Reading the interface of a minibinder against a CdiI immunity protein

The surface we are looking at belongs to a CdiI immunity protein domain-containing protein, possibly just one domain of it. It is mostly loops, with a short stretch of helix, and it mixes acidic side chains with tyrosines and a small greasy patch. A 73-residue helical minibinder covers it. Every structure and every effect on binding here is a computed estimate, and none has been tested by experiment.

Target sequence: MLSHPLSSHIPFDASLNYFVGTFDIYDQEESKEFELSKYNPNNSEDREKLIIKYCLDPDEQLSYRHRYTLMKTLKHSLDSKDFNFHAFFEDNHDEYTSMAWNEDEIEDPRDFFEEIYRLASDKWKDDLDKASQEDPSSW

Starting binder: LLDEETREAVLEVLREYRRQRARGSSPAVLYALKDRAVRIAKRRLRERIGDGDPVYFQLFFREVLAEVNRLER

Predicted starting complex, target first:
Amino acid sequence: MLSHPLSSHIPFDASLNYFVGTFDIYDQEESKEFELSKYNPNNSEDREKLIIKYCLDPDEQLSYRHRYTLMKTLKHSLDSKDFNFHAFFEDNHDEYTSMAWNEDEIEDPRDFFEEIYRLASDKWKDDLDKASQEDPSSW
Amino acid sequence: LLDEETREAVLEVLREYRRQRARGSSPAVLYALKDRAVRIAKRRLRERIGDGDPVYFQLFFREVLAEVNRLER
Repeated sequence: MLSHPLSSHIPFDASLNYFVGTFDIYDQEESKEFELSKYNPNNSEDREKLIIKYCLDPDEQLSYRHRYTLMKTLKHSLDSKDFNFHAFFEDNHDEYTSMAWNEDEIEDPRDFFEEIYRLASDKWKDDLDKASQEDPSSW
Repeated sequence: LLDEETREAVLEVLREYRRQRARGSSPAVLYALKDRAVRIAKRRLRERIGDGDPVYFQLFFREVLAEVNRLER
């Protein structure tokens, strides 16, 4: 089982928040909200730019095995007809998060994650190919 | 997870929070004060561990928030 890249004591949580958690602007309004507001997330060109710049491990924190595990989670979620992609864009006042665009402002959240899958499959192709040659049970 | 300097800054805000709670101030006033305390703690955590891994950051922030909630009492 994979541990977290920064702590061998913590199991890796392959949450889809790895893709959109960077849109949390709470206590970063002066820097992030202004920058992100330049994009229309419902315009296909801007959606792609947002994904490439912010959603695909921009600080390169994840290994090829972690990226593969995330992609498996994402694929599983996309294959489920009832998976609630809206939830990943909701503010959470109890957790003190504030999304740059909330669930009412993101058109077709499933499509957003479909585009993440497409773009990540391309950007991480070599990493995913490398991981696919291994047995995840040995991780 | 809170260092001493950060804990003290959080407590200063939470003393005002307690005063307003004792006076029967509205939920909105109490939330605004709590929000200020949480921002102090979250900012310090971001400085200490970075937020490049949003899931990892949130895991530790939940523990920080639990501590702020304990100090609120």

The binder's second helix lies along the target loop carrying D24, Y26 and D27. Its third helix runs from target N17 and Y18 to target E95 and Y96. Changes are always to the binder, and each mutant is compared with the parent sequence, meaning the best design so far.

1. We begin with K34R and V55Q. K34, on the second helix, only grazes target Y96, while V55, early in the third, rests against target D13, N17 and Y18. The predicted effect is strongly negative. The mutant has no reliably modeled pose, so we cannot read its contacts. Polar glutamine may suit valine's seat poorly, but either change could be responsible.

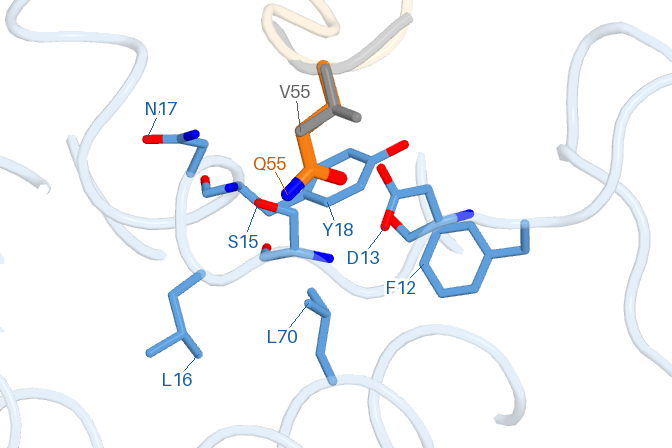
V55Q laid onto the parent's pose near target D13, N17 and Y18, with the old side chain gray, the new one orange and target residues blue. Each close-up shows one of several predicted models, with close polar atoms joined by dashes; the description keeps to bonds found in a majority of the models.

2. Next come E63R and R70E, which swap charges along the third helix at positions with no lasting hold on the target. Predicted affinity increases, and this becomes the parent sequence. Neither new residue engages the target either, so contacts do not explain the gain. The charges may simply suit the binder's own fold better.

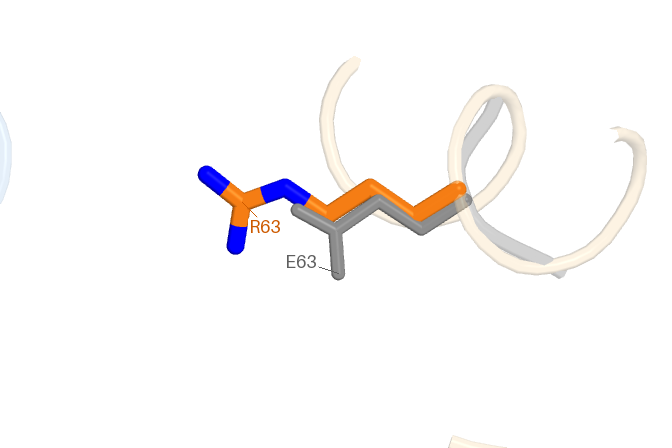
E63R, with no target residue close enough to draw.

3. Staying on that helix, we take F60I and R62L. F60 leans on target I10, and R62 forms a salt bridge with target E95. The mutant scores above the parent, and both changes are carried forward. I60 has no regular target contact, L62 lies against E95, and binder Q58 moves its hydrogen bond to the backbone of E95. The old salt bridge is evidently dispensable in this pairing, though we cannot credit either change separately.

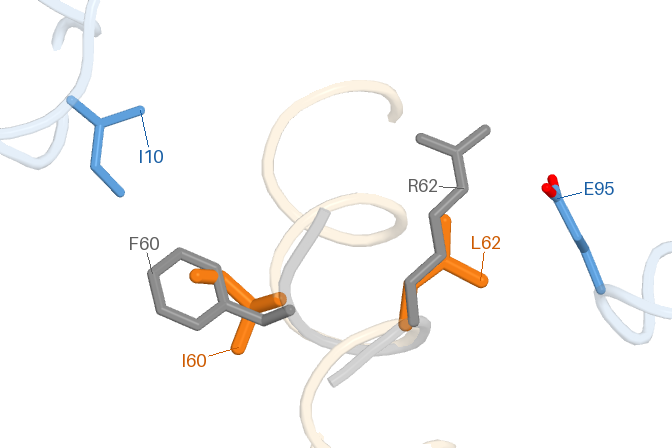
R62L and F60I, with target E95 and I10.

4. Now consider R39L. This second-helix arginine lies across target Y26 and D27 and makes salt bridges to target D27 and E29. The result is a large predicted loss. Leucine keeps only a contact with D27, and binder R43 also loses its salt bridge to that residue. This acidic patch probably needs a long, positively charged partner.

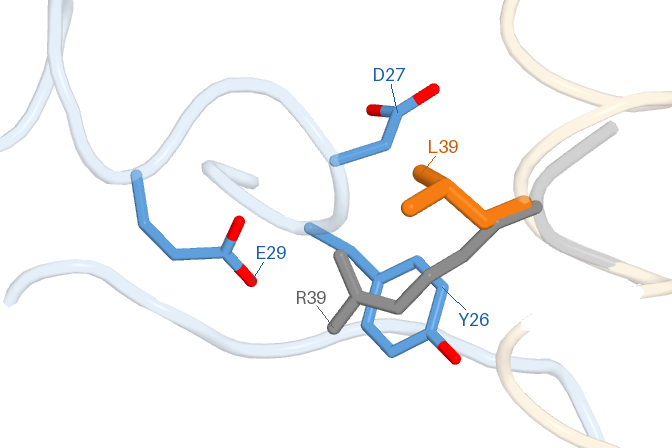
R39L, with target Y26, D27 and E29.

5. One turn earlier, D35E lengthens an aspartate that touches target Y26 and hydrogen bonds to it, including through the backbone. Predicted binding is essentially unchanged, and we keep the parent. Glutamate gives up the backbone bond but still hydrogen bonds to Y26, and it now reaches target Y96. The trade seems roughly even.

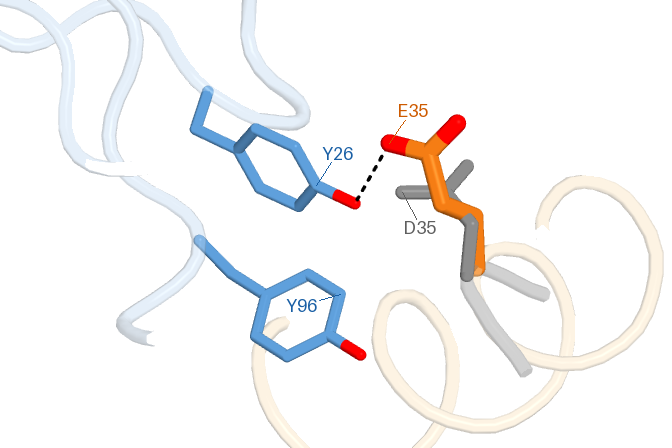
D35E, with target Y26 and Y96.

6. This mutant combines G52Y and F61L. G52, in the loop between the two contacting helices, brushes target D59 and Q61; F61, on the third helix, sits against target Y96. Predicted affinity decreases sharply. The new tyrosine reaches target G21, T22 and D24, hydrogen bonding to the last, and leucine touches target E95 and Y96. Meanwhile binder V55 leaves target N17, and binder Q58 loses its bond to E95. The new contacts may come at the price of a distorted loop or a poorer fit against Y96.

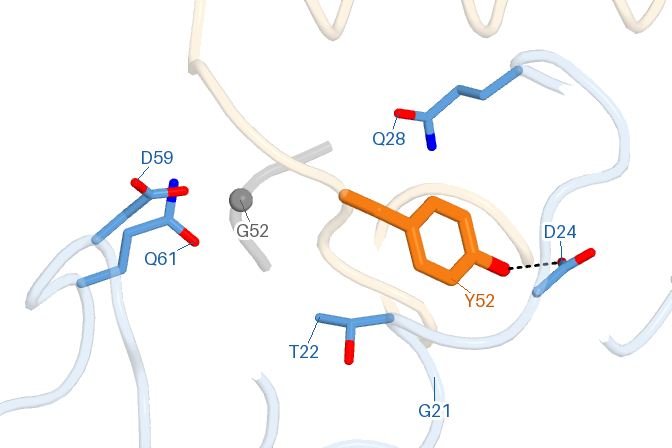
G52Y, with target G21, T22, D24, D59 and Q61.

7. Here we have K42N and Q58H. From the second helix, K42 forms a salt bridge with target D24, lies on target Y26 and hydrogen bonds to the backbone of target Y96. From the third, Q58 bonds to the backbone of target E95. The mutant scores far below the parent, with no dependable pose. Asparagine lacks the charge and reach with which lysine links two target loops, a plausible cause, although histidine may contribute.

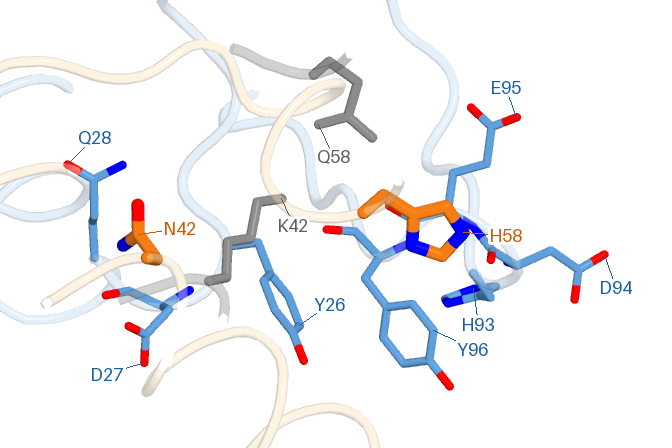
Q58H and K42N laid onto the parent's pose, with target Y26, E95 and Y96.

8. We turn to D53K and V55I. Loop residue D53 hydrogen bonds to target Y18 and touches target Q61, while V55 contacts target N17 and Y18. The pair is predicted to weaken binding greatly. The binder shifts: lysine lies against target D59 and Q61, away from Y18, and isoleucine keeps only Y18. Farther off, binder K42 loses its salt bridge and binder F61 leaves target Y96. This corner may help position the entire binder.

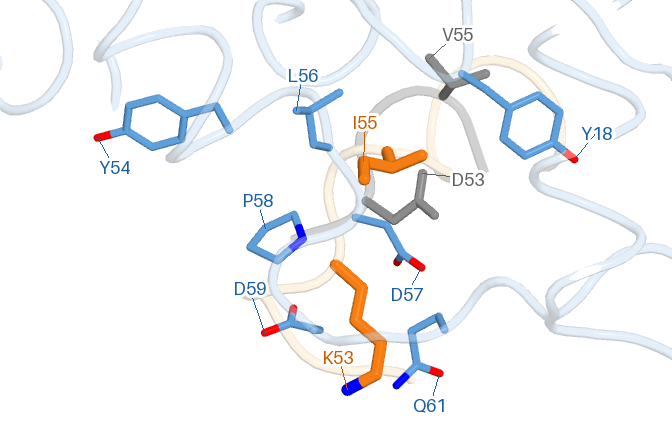
V55I and D53K, with the parent laid onto the new pose, near target Y18, D59 and Q61.

9. D35G and L62Q alter the aspartate bonded to target Y26 and the leucine resting on target E95. We see a large predicted loss. Glutamine still lies against E95, but glycine hardly reaches Y26, and binder R43 loses its salt bridge to target D27. Since glutamate is tolerated at position 35, losing the hydrogen-bonding side chain is a reasonable suspect, as is glycine's tendency to loosen helices. The two changes are not separated, however.

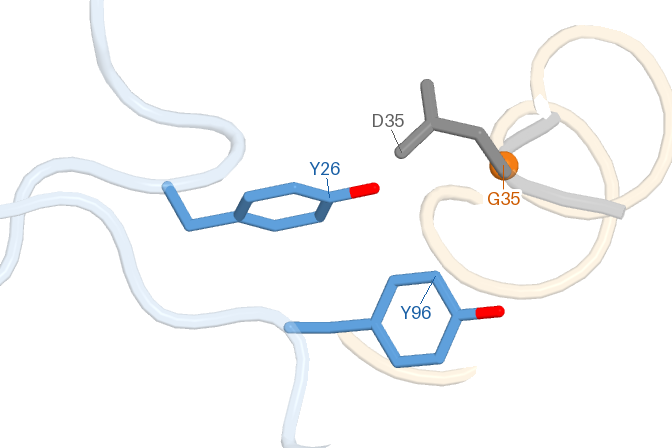
D35G, with target Y26 and Y96.

10. I60E and L65R put charges on the third helix, where I60 has no lasting target contact and L65 nestles against target Y96. The predicted effect is heavily negative, and no trustworthy pose emerges. Arginine may be a poor replacement in this nonpolar contact, or the charges may upset the binder's own packing.

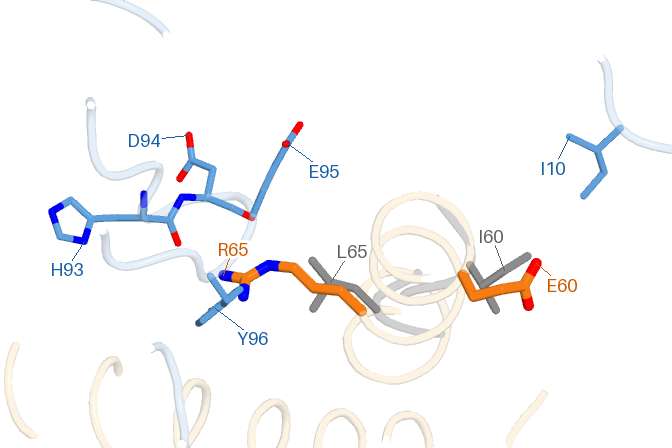
L65R and I60E laid onto the parent's pose, with target I10, E95 and Y96.

11. L65P changes that same leucine beside target Y96 on its own. Predicted affinity decreases steeply, again without a settled pose. Proline cannot donate the backbone hydrogen bond a helix needs, so it probably disturbs the helix as well as removing leucine's contact.

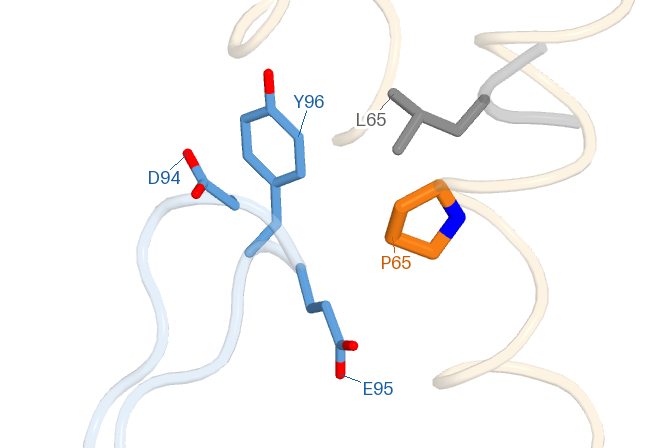
L65P, with target D94, E95 and Y96.

12. The next pair is R46Y and D51N. Late in the second helix, R46 forms a salt bridge with target D27, bonds to the backbone of target Y26 and touches target Q28. Loop residue D51 only skims Q28. This mutant scores well below the parent, by a large margin. Tyrosine hydrogen bonds to Q28 but gives up Y26 and D27, and asparagine makes only glancing contacts. Losing a positive charge beside D27 is the likelier explanation.

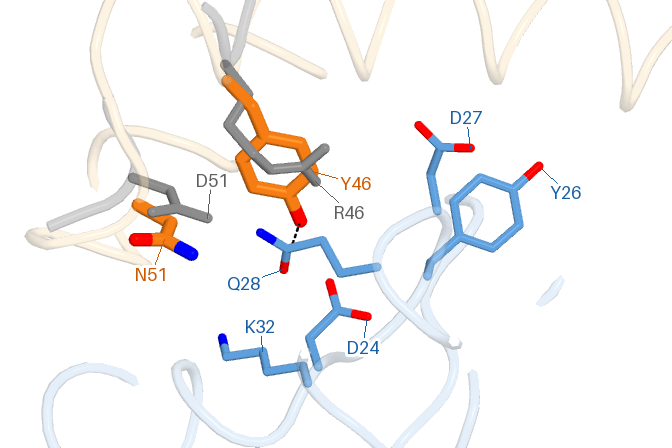
R46Y and D51N, with target Y26, D27 and Q28.

13. S26D changes a serine in the loop before the binder's second helix, with no regular target contact. There is a predicted gain, and the mutant becomes the parent sequence. The aspartate does not engage the target either, so any explanation is indirect. A negative charge often stabilizes the start of a helix, and it may do so here.

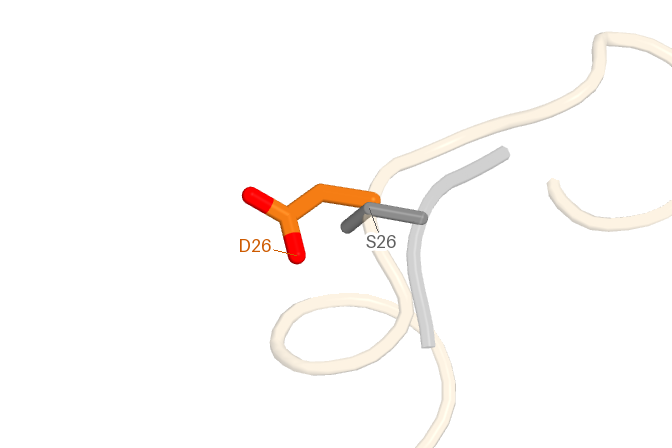
S26D, with no target residue near enough to draw.

14. G52F returns to the loop glycine that skims target D59 and Q61. It is predicted to weaken binding severely. Phenylalanine merely brushes target L6, while binder D53 loses contact with target Q61 and binder P54 with target Y18. The loop probably depends on glycine's small size or backbone freedom, which would also fit the tyrosine mutant.

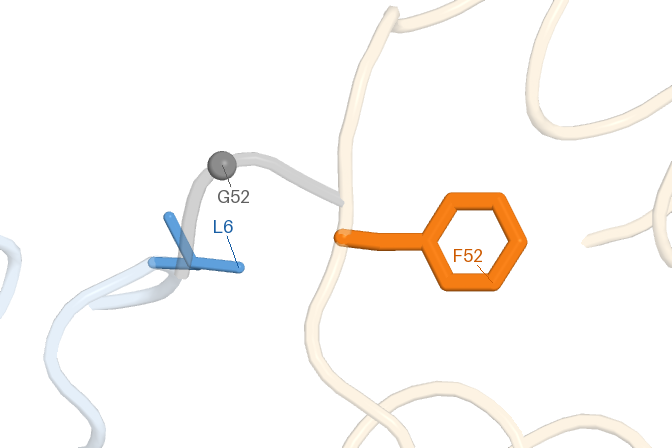
G52F, with the parent laid onto the new pose, near target L6.

15. K34A and L65F both concern target Y96, which K34 grazes and L65 presses against. The predicted effect is strongly negative, and the pose is too uncertain to interpret. Alanine's share is unknown, but with arginine, proline and now phenylalanine all appearing in large predicted losses, position 65 may need leucine's particular shape.

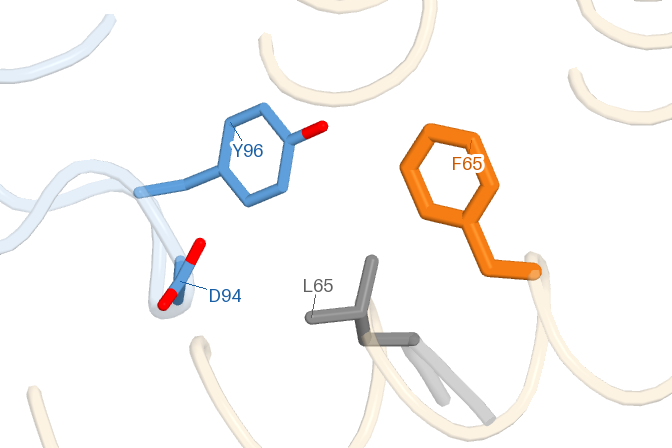
L65F laid onto the parent's pose, with target D94 and Y96.

16. Now G52A joins V55Q. The glycine lies just within reach of target D59 and Q61, and in this parent the valine touches target D13, S15, N17 and Y18. Predicted affinity decreases greatly. Alanine meets D59, and glutamine bonds to the backbone of D13 and retains Y18, but it leaves S15 and N17. Binder D53 also loses target Q61. Even a methyl group may strain the loop, or glutamine may fit its site less snugly.

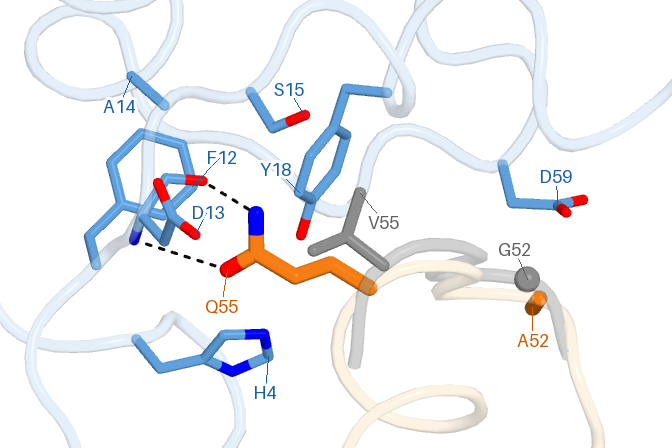
V55Q and G52A, with target D13, S15, Y18 and D59.

17. R39N and R46Q replace two second-helix arginines. Both form salt bridges with target D27, and R39 also pairs with target E29. The outcome is a large predicted loss, with no reliable pose. Together with the earlier changes at these positions, this suggests that neutral side chains, even polar ones, cannot stand in for positive charge here.

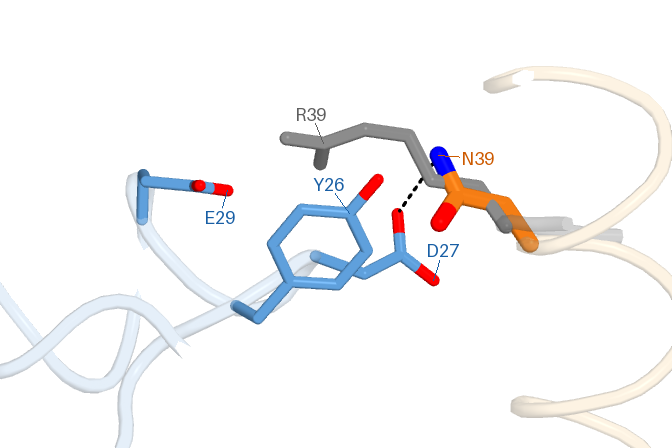
R39N, with target Y26, D27 and E29.

18. K34R is paired with F61N; the lysine lightly touches target Y96, and the phenylalanine sits against it. The mutant scores far below the parent. Arginine remains peripheral, asparagine leaves Y96 and only brushes target E95, and the binder shifts, breaking the hydrogen bonds from its D53 to target H4 and Y18. As with leucine at position 61, the missing aromatic ring may matter, though neither change is tested alone.

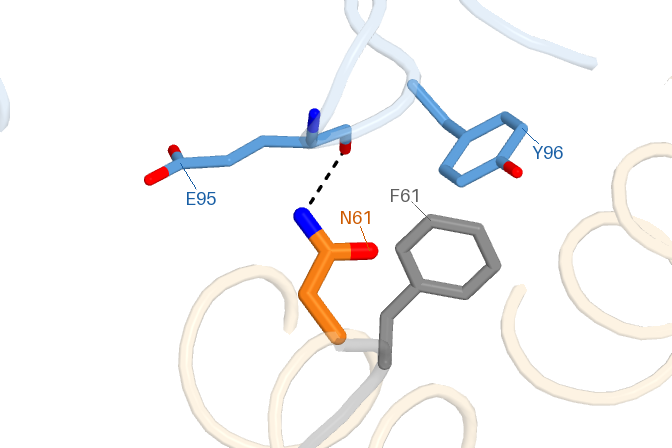
F61N, with target E95 and Y96.

19. V55H replaces the valine seated among target D13, S15, N17 and Y18. Predicted affinity decreases. Histidine keeps those neighbors and adds a hydrogen bond to D13, but binder L59 comes away from target I10. A larger residue here may lift the helix, consistent with the glutamine and isoleucine mutants.

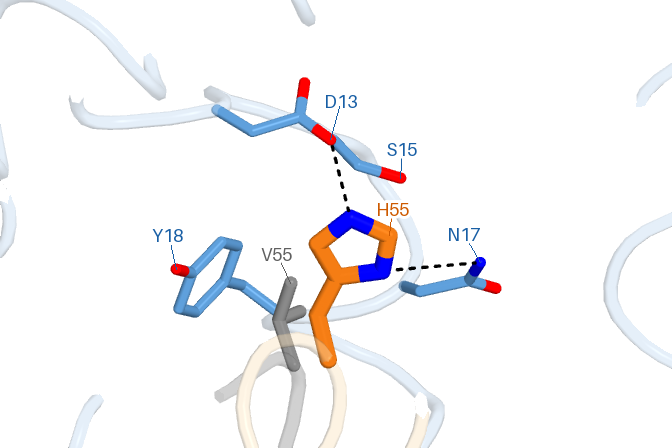
V55H, with target D13, S15, N17 and Y18.

The best design overall is mutant 13, which carries S26D, F60I, R62L, E63R and R70E. It has a confidently modeled interface and scores far above the start.

Final binder: LLDEETREAVLEVLREYRRQRARGSDPAVLYALKDRAVRIAKRRLRERIGDGDPVYFQLIFLRVLAEVNELER

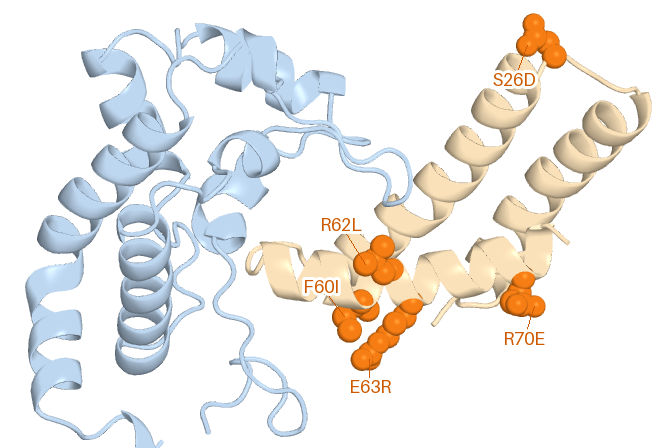
The final complex, with the target pale blue, the binder pale orange and side chains that differ from the start as orange spheres.

So what does this target want? On the binder's second helix, the predictions favor long positive side chains, R39, K42, R43 and R46, facing target D24, D27 and E29, plus an aspartate or glutamate at position 35 to hydrogen bond with target Y26. Around target Y96 they favor the nonpolar V38, F61 and L65, with L62 beside target E95. Near target Y18 they favor a flexible G52, a hydrogen-bonding D53 and a compact V55, while binder Y56 and L59 cover target L6 and I10. Some of these residues are changed only in pairs, and R43, V38, Y56 and L59 not at all, so their roles are less certain.

The predictions argue against neutralizing the basic face, enlarging positions 52 or 55, or replacing L65, and an extra hydrogen bond does not reliably pay for a disturbed fit. They favor keeping this core and adjusting its margins and the positions away from the target, where the predicted gains arise.